Engineer: What are the two sequences?

Analyst: The target is a DUF4160 domain-containing protein from Pseudomonadota, possibly one domain of a longer chain. The binder is a nanobody of 122 residues. Both are numbered straight along the chains shown, not by an antibody scheme.

Target: MTTKYRFREKYRIQLREKDHPPPHVHLTGGGMDVMLSLETVEVMMGKAPPLIIKEALAWVSAHQMQLLEDWKRCYP
Starting nanobody: QVQLQESGGGLVQAGGSLRLSCAVSGSSLDDSIVDWYRQAPGKQRELVASLVSEGLTKYADSVKGRFTITRDNAKNTVYLQMNSLKPEDTAVYYCHALVDEDYEAFEAADYWGQGTQVTVSS

Modelled complex:
């Protein structure tokens, strides 16, 4: 897996190789693992504090195209 | 208790500039995500700019390249610099904050300012 973003000291947005469709990334840290859709830029599964979710989704939205390209490289 | 106070609105000619301020009291900007919204008569309130964190900003397509959101942590204040104003930018501008109130319980609350009128004449 590859960390794409770190924020607030302990949270990460990670792309995992050989992960299942649909395209997504993981928000991890603080004992959490939240799946964020790359297609809709919404939470797919998991819970986290609202400000952490909002920052994570804003970052994913700003980098959506690059993240989708990175995902496609893991699933040619 | 958290309060948001907008200022800096007014009447300006097309092509002009204004800077809106949103002073936050009762919480730190580090515990908040602060946005600017606007609402023109007869229209729905729309997001204009969001300052999610330092270096992570979002803008409505209609204002990109013309508006800039910034913050001053020492003054606990968020600014919206509005350049190259158009009559279409005429609206009431609202400051909004999502404020972390209980991090461990995943509790946050939304706060709104009272709004400041921006009128752009041709």

Engineer: Where on the target is the site?

Analyst: It is mostly helix, with Pro50, Leu51, Ile52, Lys54, Glu55, Ala58, Trp59 and Ala62. Strand residues Tyr5 and Tyr11 join in, as do loop residues Arg8, Met32, Lys47, Ala48 and Pro49. So the surface is largely greasy, with a few charges around it. The structures here are computer models, and whether an edit strengthens or weakens binding is likewise a computed judgment, not a measurement.

Engineer: Trial 1 makes one edit to the starting design, tyrosine 103 to histidine, in CDR3. What does the tyrosine touch?

Analyst: That can't be said, because the model doesn't place the starting design reliably. The edit is expected to help, and it becomes the reference. His103 hydrogen-bonds to the target's Tyr11 and rests against Pro49 and Ile52. A likely reason is that histidine is a smaller ring that can still hydrogen-bond.

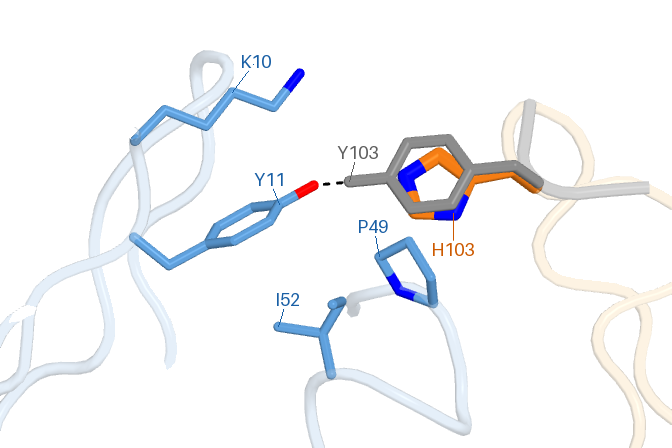
Binder edit tyrosine 103 (gray) to histidine (orange), with the target's Lys10, Tyr11, Pro49 and Ile52 in blue. Only one of the repeated predictions is pictured each time, with dashes for its possible hydrogen bonds; some don't hold up in repeat predictions, and the text doesn't count them.

Engineer: Trial 2 is alanine 108 to tyrosine, also in CDR3. The alanine sits against the target's Pro50. Does a larger side chain gain more there?

Analyst: No, this edit is expected to hurt badly, and the reference stays. The model finds no dependable placement for the variant, so there are no new contacts to read. Tyrosine is far bulkier than alanine, and the space beside Pro50 may be too tight for it.

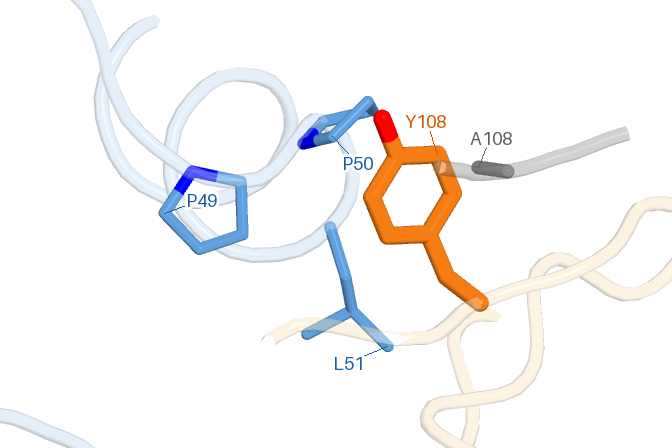
Binder edit alanine 108 to tyrosine, with the target's Pro49, Pro50 and Leu51.

Engineer: Trial 3 takes leucine 98 to arginine. That leucine, in CDR3, lies against the target's Pro50, Leu51 and Lys54.

Analyst: Binding is expected to be hurt severely, so the edit is dropped. Again the variant has no trustworthy pose. Arginine probably suffers from bringing a positive charge to a greasy spot that already has the positive Lys54 beside it.

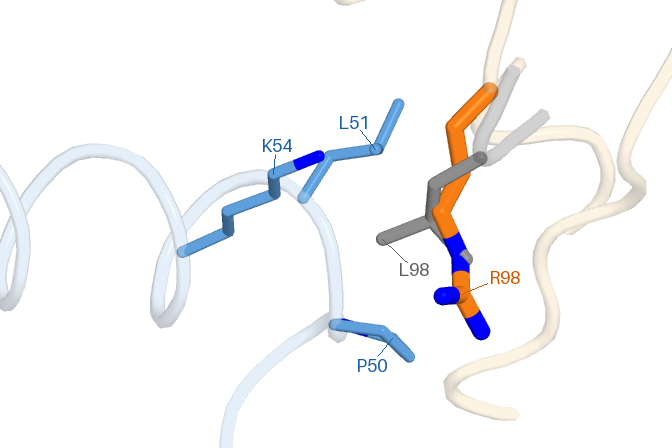
Binder edit leucine 98 to arginine, with the target's Pro50, Leu51 and Lys54.

Engineer: Trial 4 returns to position 103, now histidine 103 to valine. The histidine holds the hydrogen bond to Tyr11 and touches Pro49 and Ile52. Could a greasy side chain do as well?

Analyst: It is expected to hurt, and by a wide margin. The reference keeps His103. The valine variant isn't placed with any confidence, but valine's side chain cannot hydrogen-bond, so the link to Tyr11 would plausibly be lost.

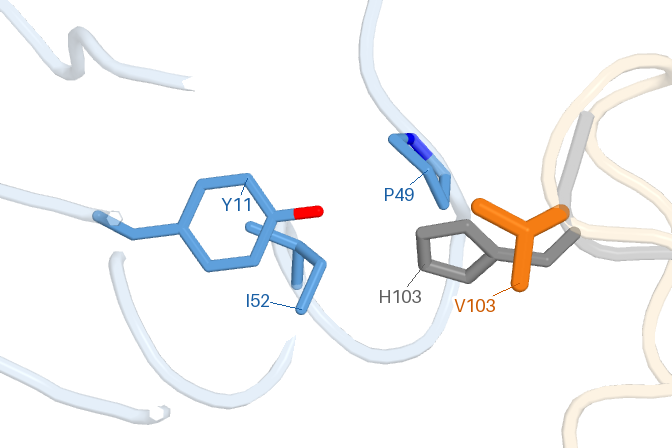
Binder edit histidine 103 to valine, with the target's Tyr11, Pro49 and Ile52.

Engineer: Trial 5 has two CDR3 edits, leucine 98 to phenylalanine and aspartate 100 to asparagine. Leu98 covers Pro50, Leu51 and Lys54, while Asp100 rests on Leu51.

Analyst: Together they are expected to hurt a great deal, and neither is kept. The model settles on no clear pose. Asparagine removes a negative charge near a site that carries lysines, which may matter, but this trial can't say which edit does the damage.

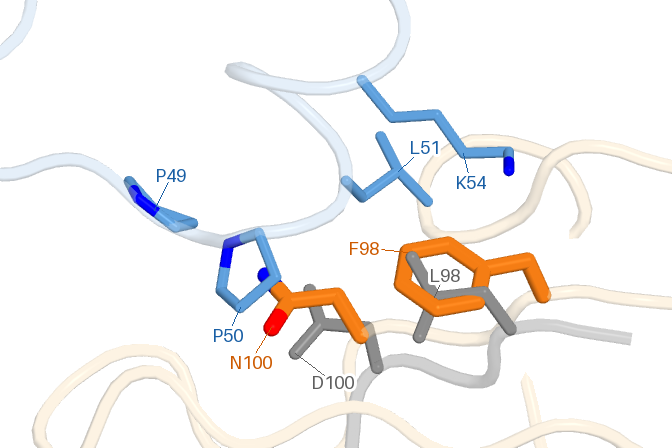
Binder edits leucine 98 to phenylalanine and aspartate 100 to asparagine, with the target's Pro49, Pro50, Leu51 and Lys54.

Engineer: Trial 6 pairs isoleucine 33 to leucine, in CDR1, with leucine 98 to threonine. Ile33 touches the target's Leu51 and Lys54, and Leu98 touches those two plus Pro50.

Analyst: A large loss is what the predictions show for this pair, which is expected to hurt. The reference is unchanged, and the variant's pose is unreliable. Threonine is smaller and more polar than leucine, a poor match for a greasy contact, though the share owed to each edit is unknown.

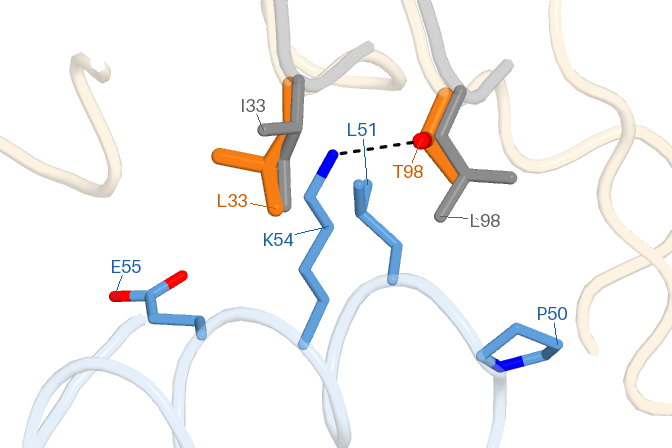
Binder edits isoleucine 33 to leucine and leucine 98 to threonine, with the target's Pro50, Leu51, Lys54 and Glu55.

Engineer: Trial 7 tests position 100 alone, aspartate 100 to tryptophan. The aspartate has only Leu51 to rest on. Does a big aromatic ring improve on that?

Analyst: It does reach further, yet it is expected to hurt, plainly though not drastically. The reference keeps Asp100. Trp100 touches both Pro50 and Leu51, but the whole pose shifts. Ile33 loses Leu51 and Lys54, and the binder's Asp35 loses its salt bridge with Lys54. New contacts from Ser32 and Ser53 to Lys54 come with the binder's Arg71 moving close to that same lysine, like charge to like. The bulk of tryptophan probably forces the shift.

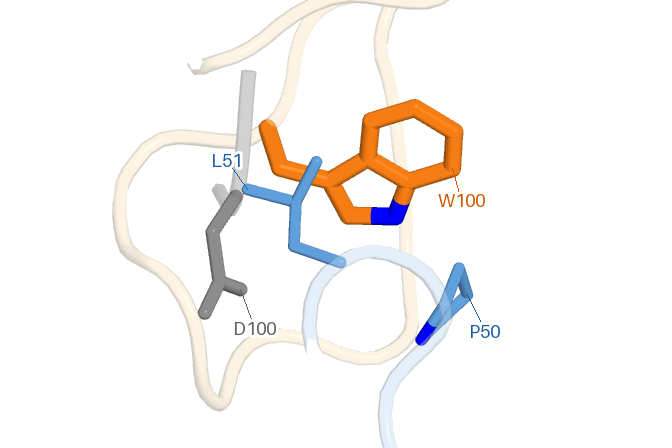
Binder edit aspartate 100 to tryptophan, with the target's Pro50 and Leu51.

Engineer: Trial 8 combines serine 53 to asparagine, in CDR2, with histidine 103 to tyrosine. Ser53 hydrogen-bonds to the target's Glu55, and His103 has its bond to Tyr11 and its contacts with Pro49 and Ile52.

Analyst: The pair is expected to hurt strongly, so both old residues stay. No firm pose emerges. The second edit undoes the one from trial 1, so some loss fits what is already known. What asparagine adds to it can't be separated out.

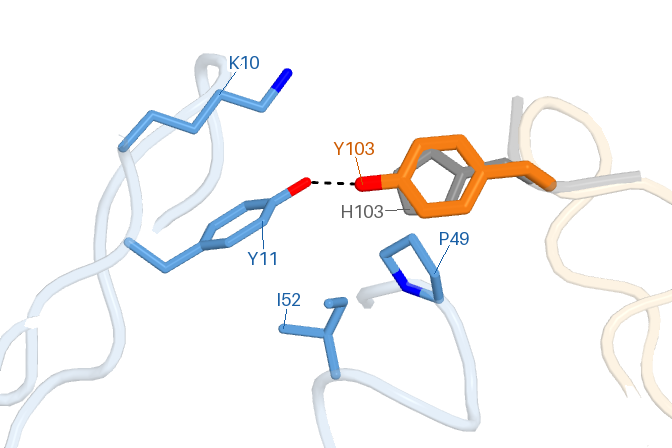
Binder edit histidine 103 to tyrosine, with the target's Lys10, Tyr11, Pro49 and Ile52.

Engineer: Trial 9 makes two more CDR3 edits, leucine 98 to isoleucine and phenylalanine 106 to threonine. Leu98 has its usual three neighbors, and Phe106 lies over the target's Lys47, Ala48 and Pro49.

Analyst: Neither edit is carried forward, because the two together are expected to hurt severely. The model can't place the variant well. Threonine gives up a large aromatic surface, which is the more obvious cost, but the trial doesn't isolate it from the isoleucine edit.

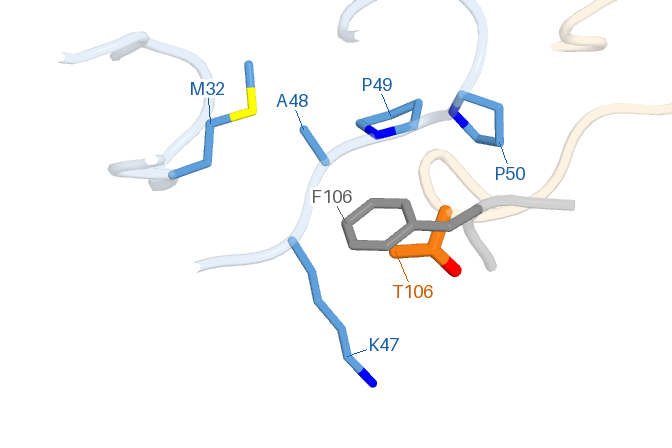
Binder edit phenylalanine 106 to threonine, with the target's Met32, Lys47, Ala48, Pro49 and Pro50.

Engineer: Trial 10 is isoleucine 33 to phenylalanine with phenylalanine 106 to glutamate. Ile33 touches Leu51 and Lys54, and Phe106 is still over Lys47, Ala48 and Pro49. Might glutamate pair with Lys47?

Analyst: The opposite charges make that a fair guess, but the pair is expected to hurt badly and the reference stands. No pose is secure enough to show such a pairing. Glutamate also swaps a greasy ring for a charge beside Ala48 and Pro49, which may cost more than Lys47 could repay. The phenylalanine at 33 may share the blame.

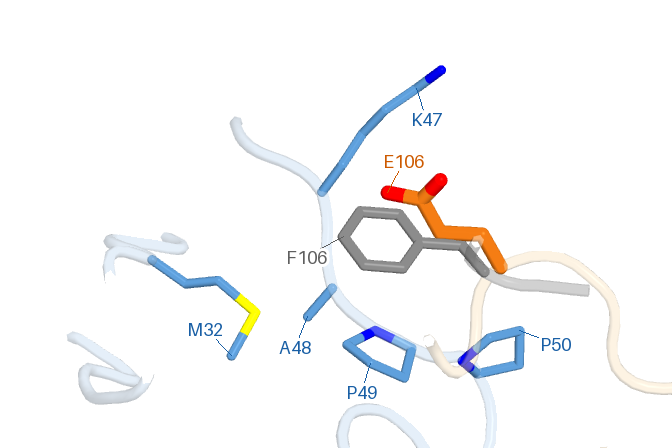
Binder edit phenylalanine 106 to glutamate, laid onto the earlier design's pose, with the target's Met32, Lys47, Ala48, Pro49 and Pro50.

Engineer: Trial 11 is leucine 56 to phenylalanine, in CDR2, plus leucine 98 to phenylalanine. Leu56 rests against the target's Ala58 and Trp59, and Leu98 against Pro50, Leu51 and Lys54.

Analyst: This pair is expected to help, and both edits enter the reference. Each phenylalanine keeps the contacts of the leucine it replaces. Elsewhere, Val52 gains a hydrogen bond from its backbone to the target's Arg8, and Phe106 reaches Pro50, while the salt bridge from Asp35 to Lys54 is lost. Larger aromatic side chains may simply cover more of this greasy surface, but the credit can't be divided between the two.

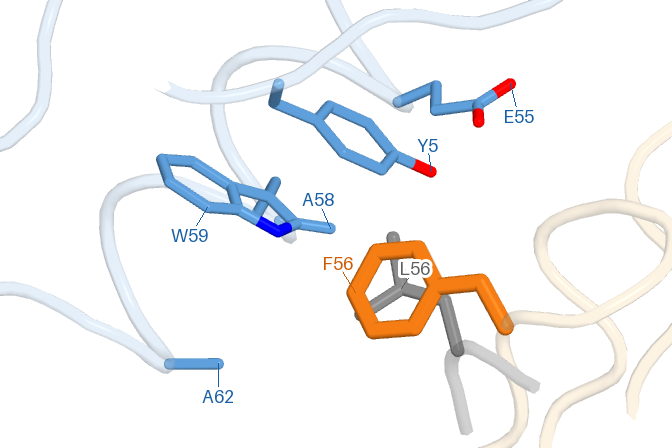
Binder edit leucine 56 to phenylalanine, with the target's Tyr5, Glu55, Ala58, Trp59 and Ala62.

Engineer: Trial 12 puts arginine at 98 again, this time as phenylalanine 98 to arginine. The phenylalanine sits on Pro50, Leu51 and Lys54.

Analyst: As with leucine there, changing to arginine is expected to hurt greatly. Phe98 remains in the reference, and the variant has no believable pose. The same explanation fits, a positive charge placed among greasy residues and near Lys54.

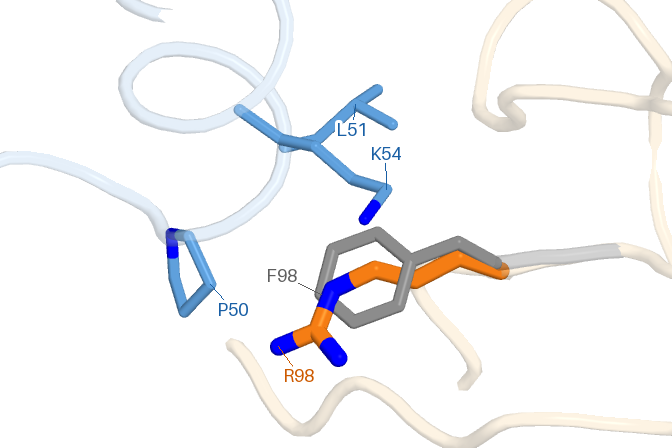
Binder edit phenylalanine 98 to arginine, laid onto the earlier design's pose, with the target's Pro50, Leu51 and Lys54.

Engineer: Trial 13 is a milder edit, phenylalanine 106 to leucine. Phe106 now touches Lys47, Ala48, Pro49 and Pro50. Is greasiness enough at this position?

Analyst: Apparently not quite. The edit is expected to hurt, clearly but less than the most damaging ones, and Phe106 stays. Leu106 keeps Lys47 and Pro49 but loses Ala48 and Pro50, probably because it is smaller than phenylalanine.

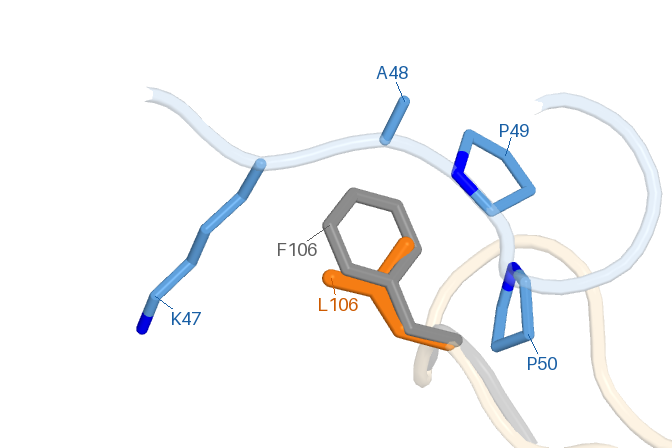
Binder edit phenylalanine 106 to leucine, with the target's Lys47, Ala48, Pro49 and Pro50.

Engineer: Trial 14 pairs serine 32 to arginine, in CDR1, with valine 52 to leucine, in CDR2. Ser32 only grazes the target's Arg8 and Leu51. Val52 bonds to Arg8 through its backbone and rests on Glu55.

Analyst: The two are expected to hurt heavily, and the reference doesn't change. Arg32 grazes the same two residues, and Leu52 still rests on Glu55, but the backbone bond to Arg8 is gone and Phe56 loses Ala58. Those losses look small for so large an effect, so the contacts don't fully explain it. An arginine brought near the target's Arg8 sets like charges together, which may contribute.

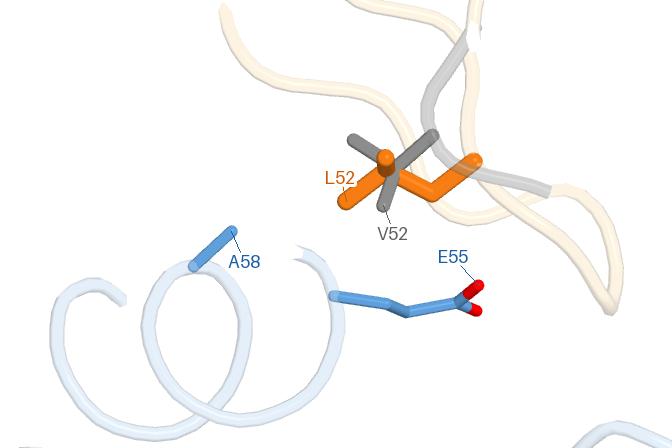
Binder edit valine 52 to leucine, with the target's Glu55 and Ala58.

Engineer: Trial 15 is phenylalanine 98 to tryptophan. Phe98 still covers Pro50, Leu51 and Lys54. Is a larger aromatic better still?

Analyst: Here too the edit is expected to hurt, and the drop is large. Phe98 stays, and the tryptophan variant has no settled pose. Tryptophan is greasy enough, so its extra size is the likelier problem.

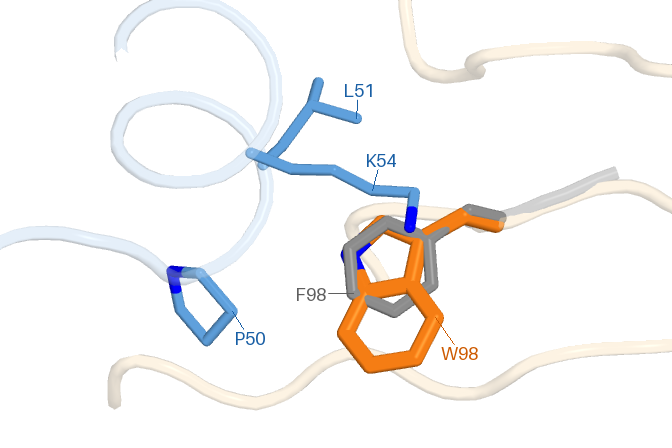
Binder edit phenylalanine 98 to tryptophan, with the target's Pro50, Leu51 and Lys54.

Engineer: Trial 16 is lysine 58 to leucine, in CDR2. What does the lysine do?

Analyst: Nothing lasting, as it has no stable contact with the target. Replacing it is expected to help, and Leu58 joins the reference. The leucine lightly touches the target's Ala58 and Ala62, and the binder's Phe56 gains Glu55. A greasy side chain probably suits those small alanines better than a charged one.

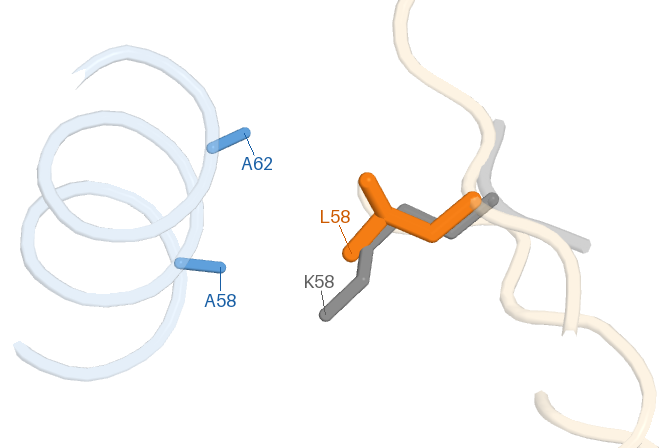
Binder edit lysine 58 to leucine, with the target's Ala58 and Ala62.

Engineer: Trial 17 takes phenylalanine 56 to tyrosine and aspartate 100 to phenylalanine. Phe56 lies against Glu55, Ala58 and Trp59, and Asp100 against Leu51.

Analyst: Both are rejected, since together they are expected to hurt severely. The pose is too uncertain to interpret. Phenylalanine at 100 is bulkier than aspartate and uncharged, which recalls the tryptophan result there, but the tyrosine could also be at fault.

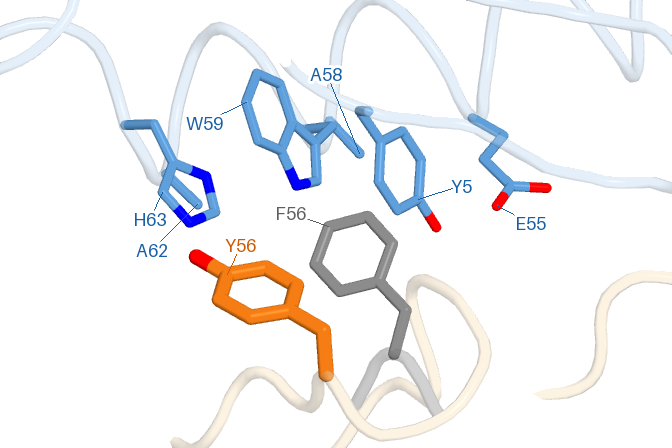
Binder edit phenylalanine 56 to tyrosine, laid onto the earlier design's pose, with the target's Tyr5, Glu55, Ala58, Trp59, Ala62 and His63.

Engineer: Trial 18 is phenylalanine 106 to aspartate. Phe106 now reaches Met32, Lys47, Ala48, Pro49 and Pro50.

Analyst: The edit is expected to hurt very badly, and the reference keeps its phenylalanine. Asp106 holds no stable contact with the target, and His103 loses both its bond to Tyr11 and its contact with Ile52. A short, charged side chain can't replace a large greasy ring here, even with Lys47 nearby.

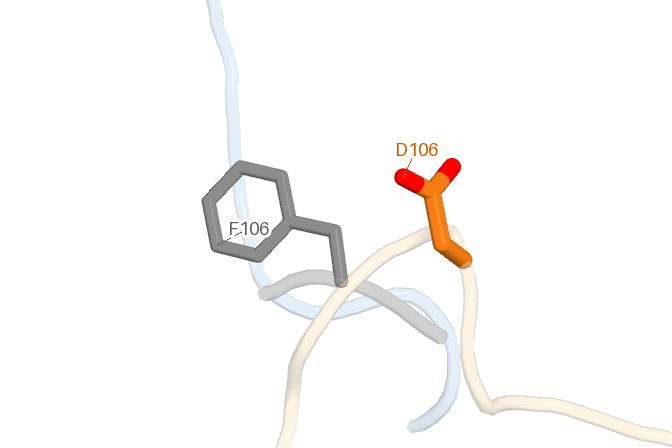
Binder edit phenylalanine 106 to aspartate, with the old binder laid onto the new pose and no target residue close enough to be drawn.

Engineer: That completes the trials. Which design comes out best?

Analyst: The reference after trial 16, which carries His103, Phe56, Phe98 and Leu58. It is predicted to bind far better than the starting design, and the model has moderate confidence in its interface.

Final nanobody: QVQLQESGGGLVQAGGSLRLSCAVSGSSLDDSIVDWYRQAPGKQRELVASLVSEGFTLYADSVKGRFTITRDNAKNTVYLQMNSLKPEDTAVYYCHAFVDEDHEAFEAADYWGQGTQVTVSS

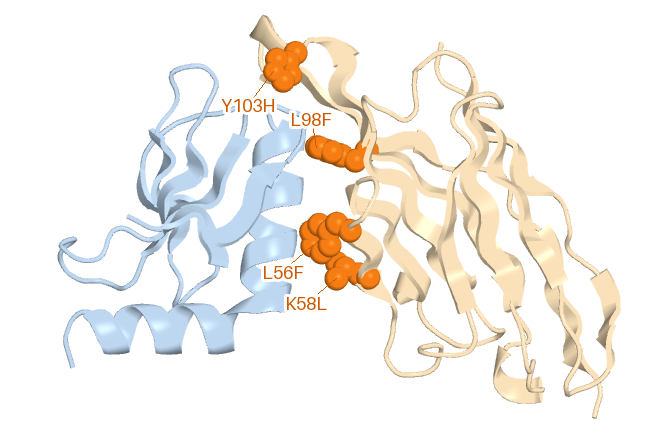
The whole final complex, with the target in pale blue, the binder in pale orange, and the side chains that differ from the start as orange spheres.

Engineer: What does this target want from a binder?

Analyst: The predictions favor a greasy, mostly aromatic surface with a few well-placed polar groups. Position 106 wants phenylalanine, which spans Met32 to Pro50. Leucine and aspartate each fall short alone, and threonine and glutamate fail in pairs. Position 98 wants a greasy side chain of middling size, leucine or phenylalanine, since arginine and tryptophan both fail alone.

Engineer: And the polar positions?

Analyst: At 103, histidine is favored for combining contact with Pro49 and Ile52 and a hydrogen bond to Tyr11. Tyrosine and valine both do worse. At 100, aspartate is best kept: tryptophan hurts alone, while asparagine and phenylalanine are tested only in pairs. Ser53, bonded to Glu55, is also worth keeping, though its one replacement is tested alongside another edit.

Engineer: What about the rest of CDR2, and what should be avoided?

Analyst: Leucine at 58 is favored over lysine. Phenylalanine at 56 suits Ala58 and Trp59, but its benefit is never separated from that of Phe98. Position 108 should stay small, because tyrosine beside Pro50 is predicted to be very costly. Ile33 and Val52 make useful contacts, but their replacements are tested only in pairs, so keeping them is the cautious choice. Above all, the predictions advise against charge at 98 or 106, and against assuming that a bigger ring is a better one.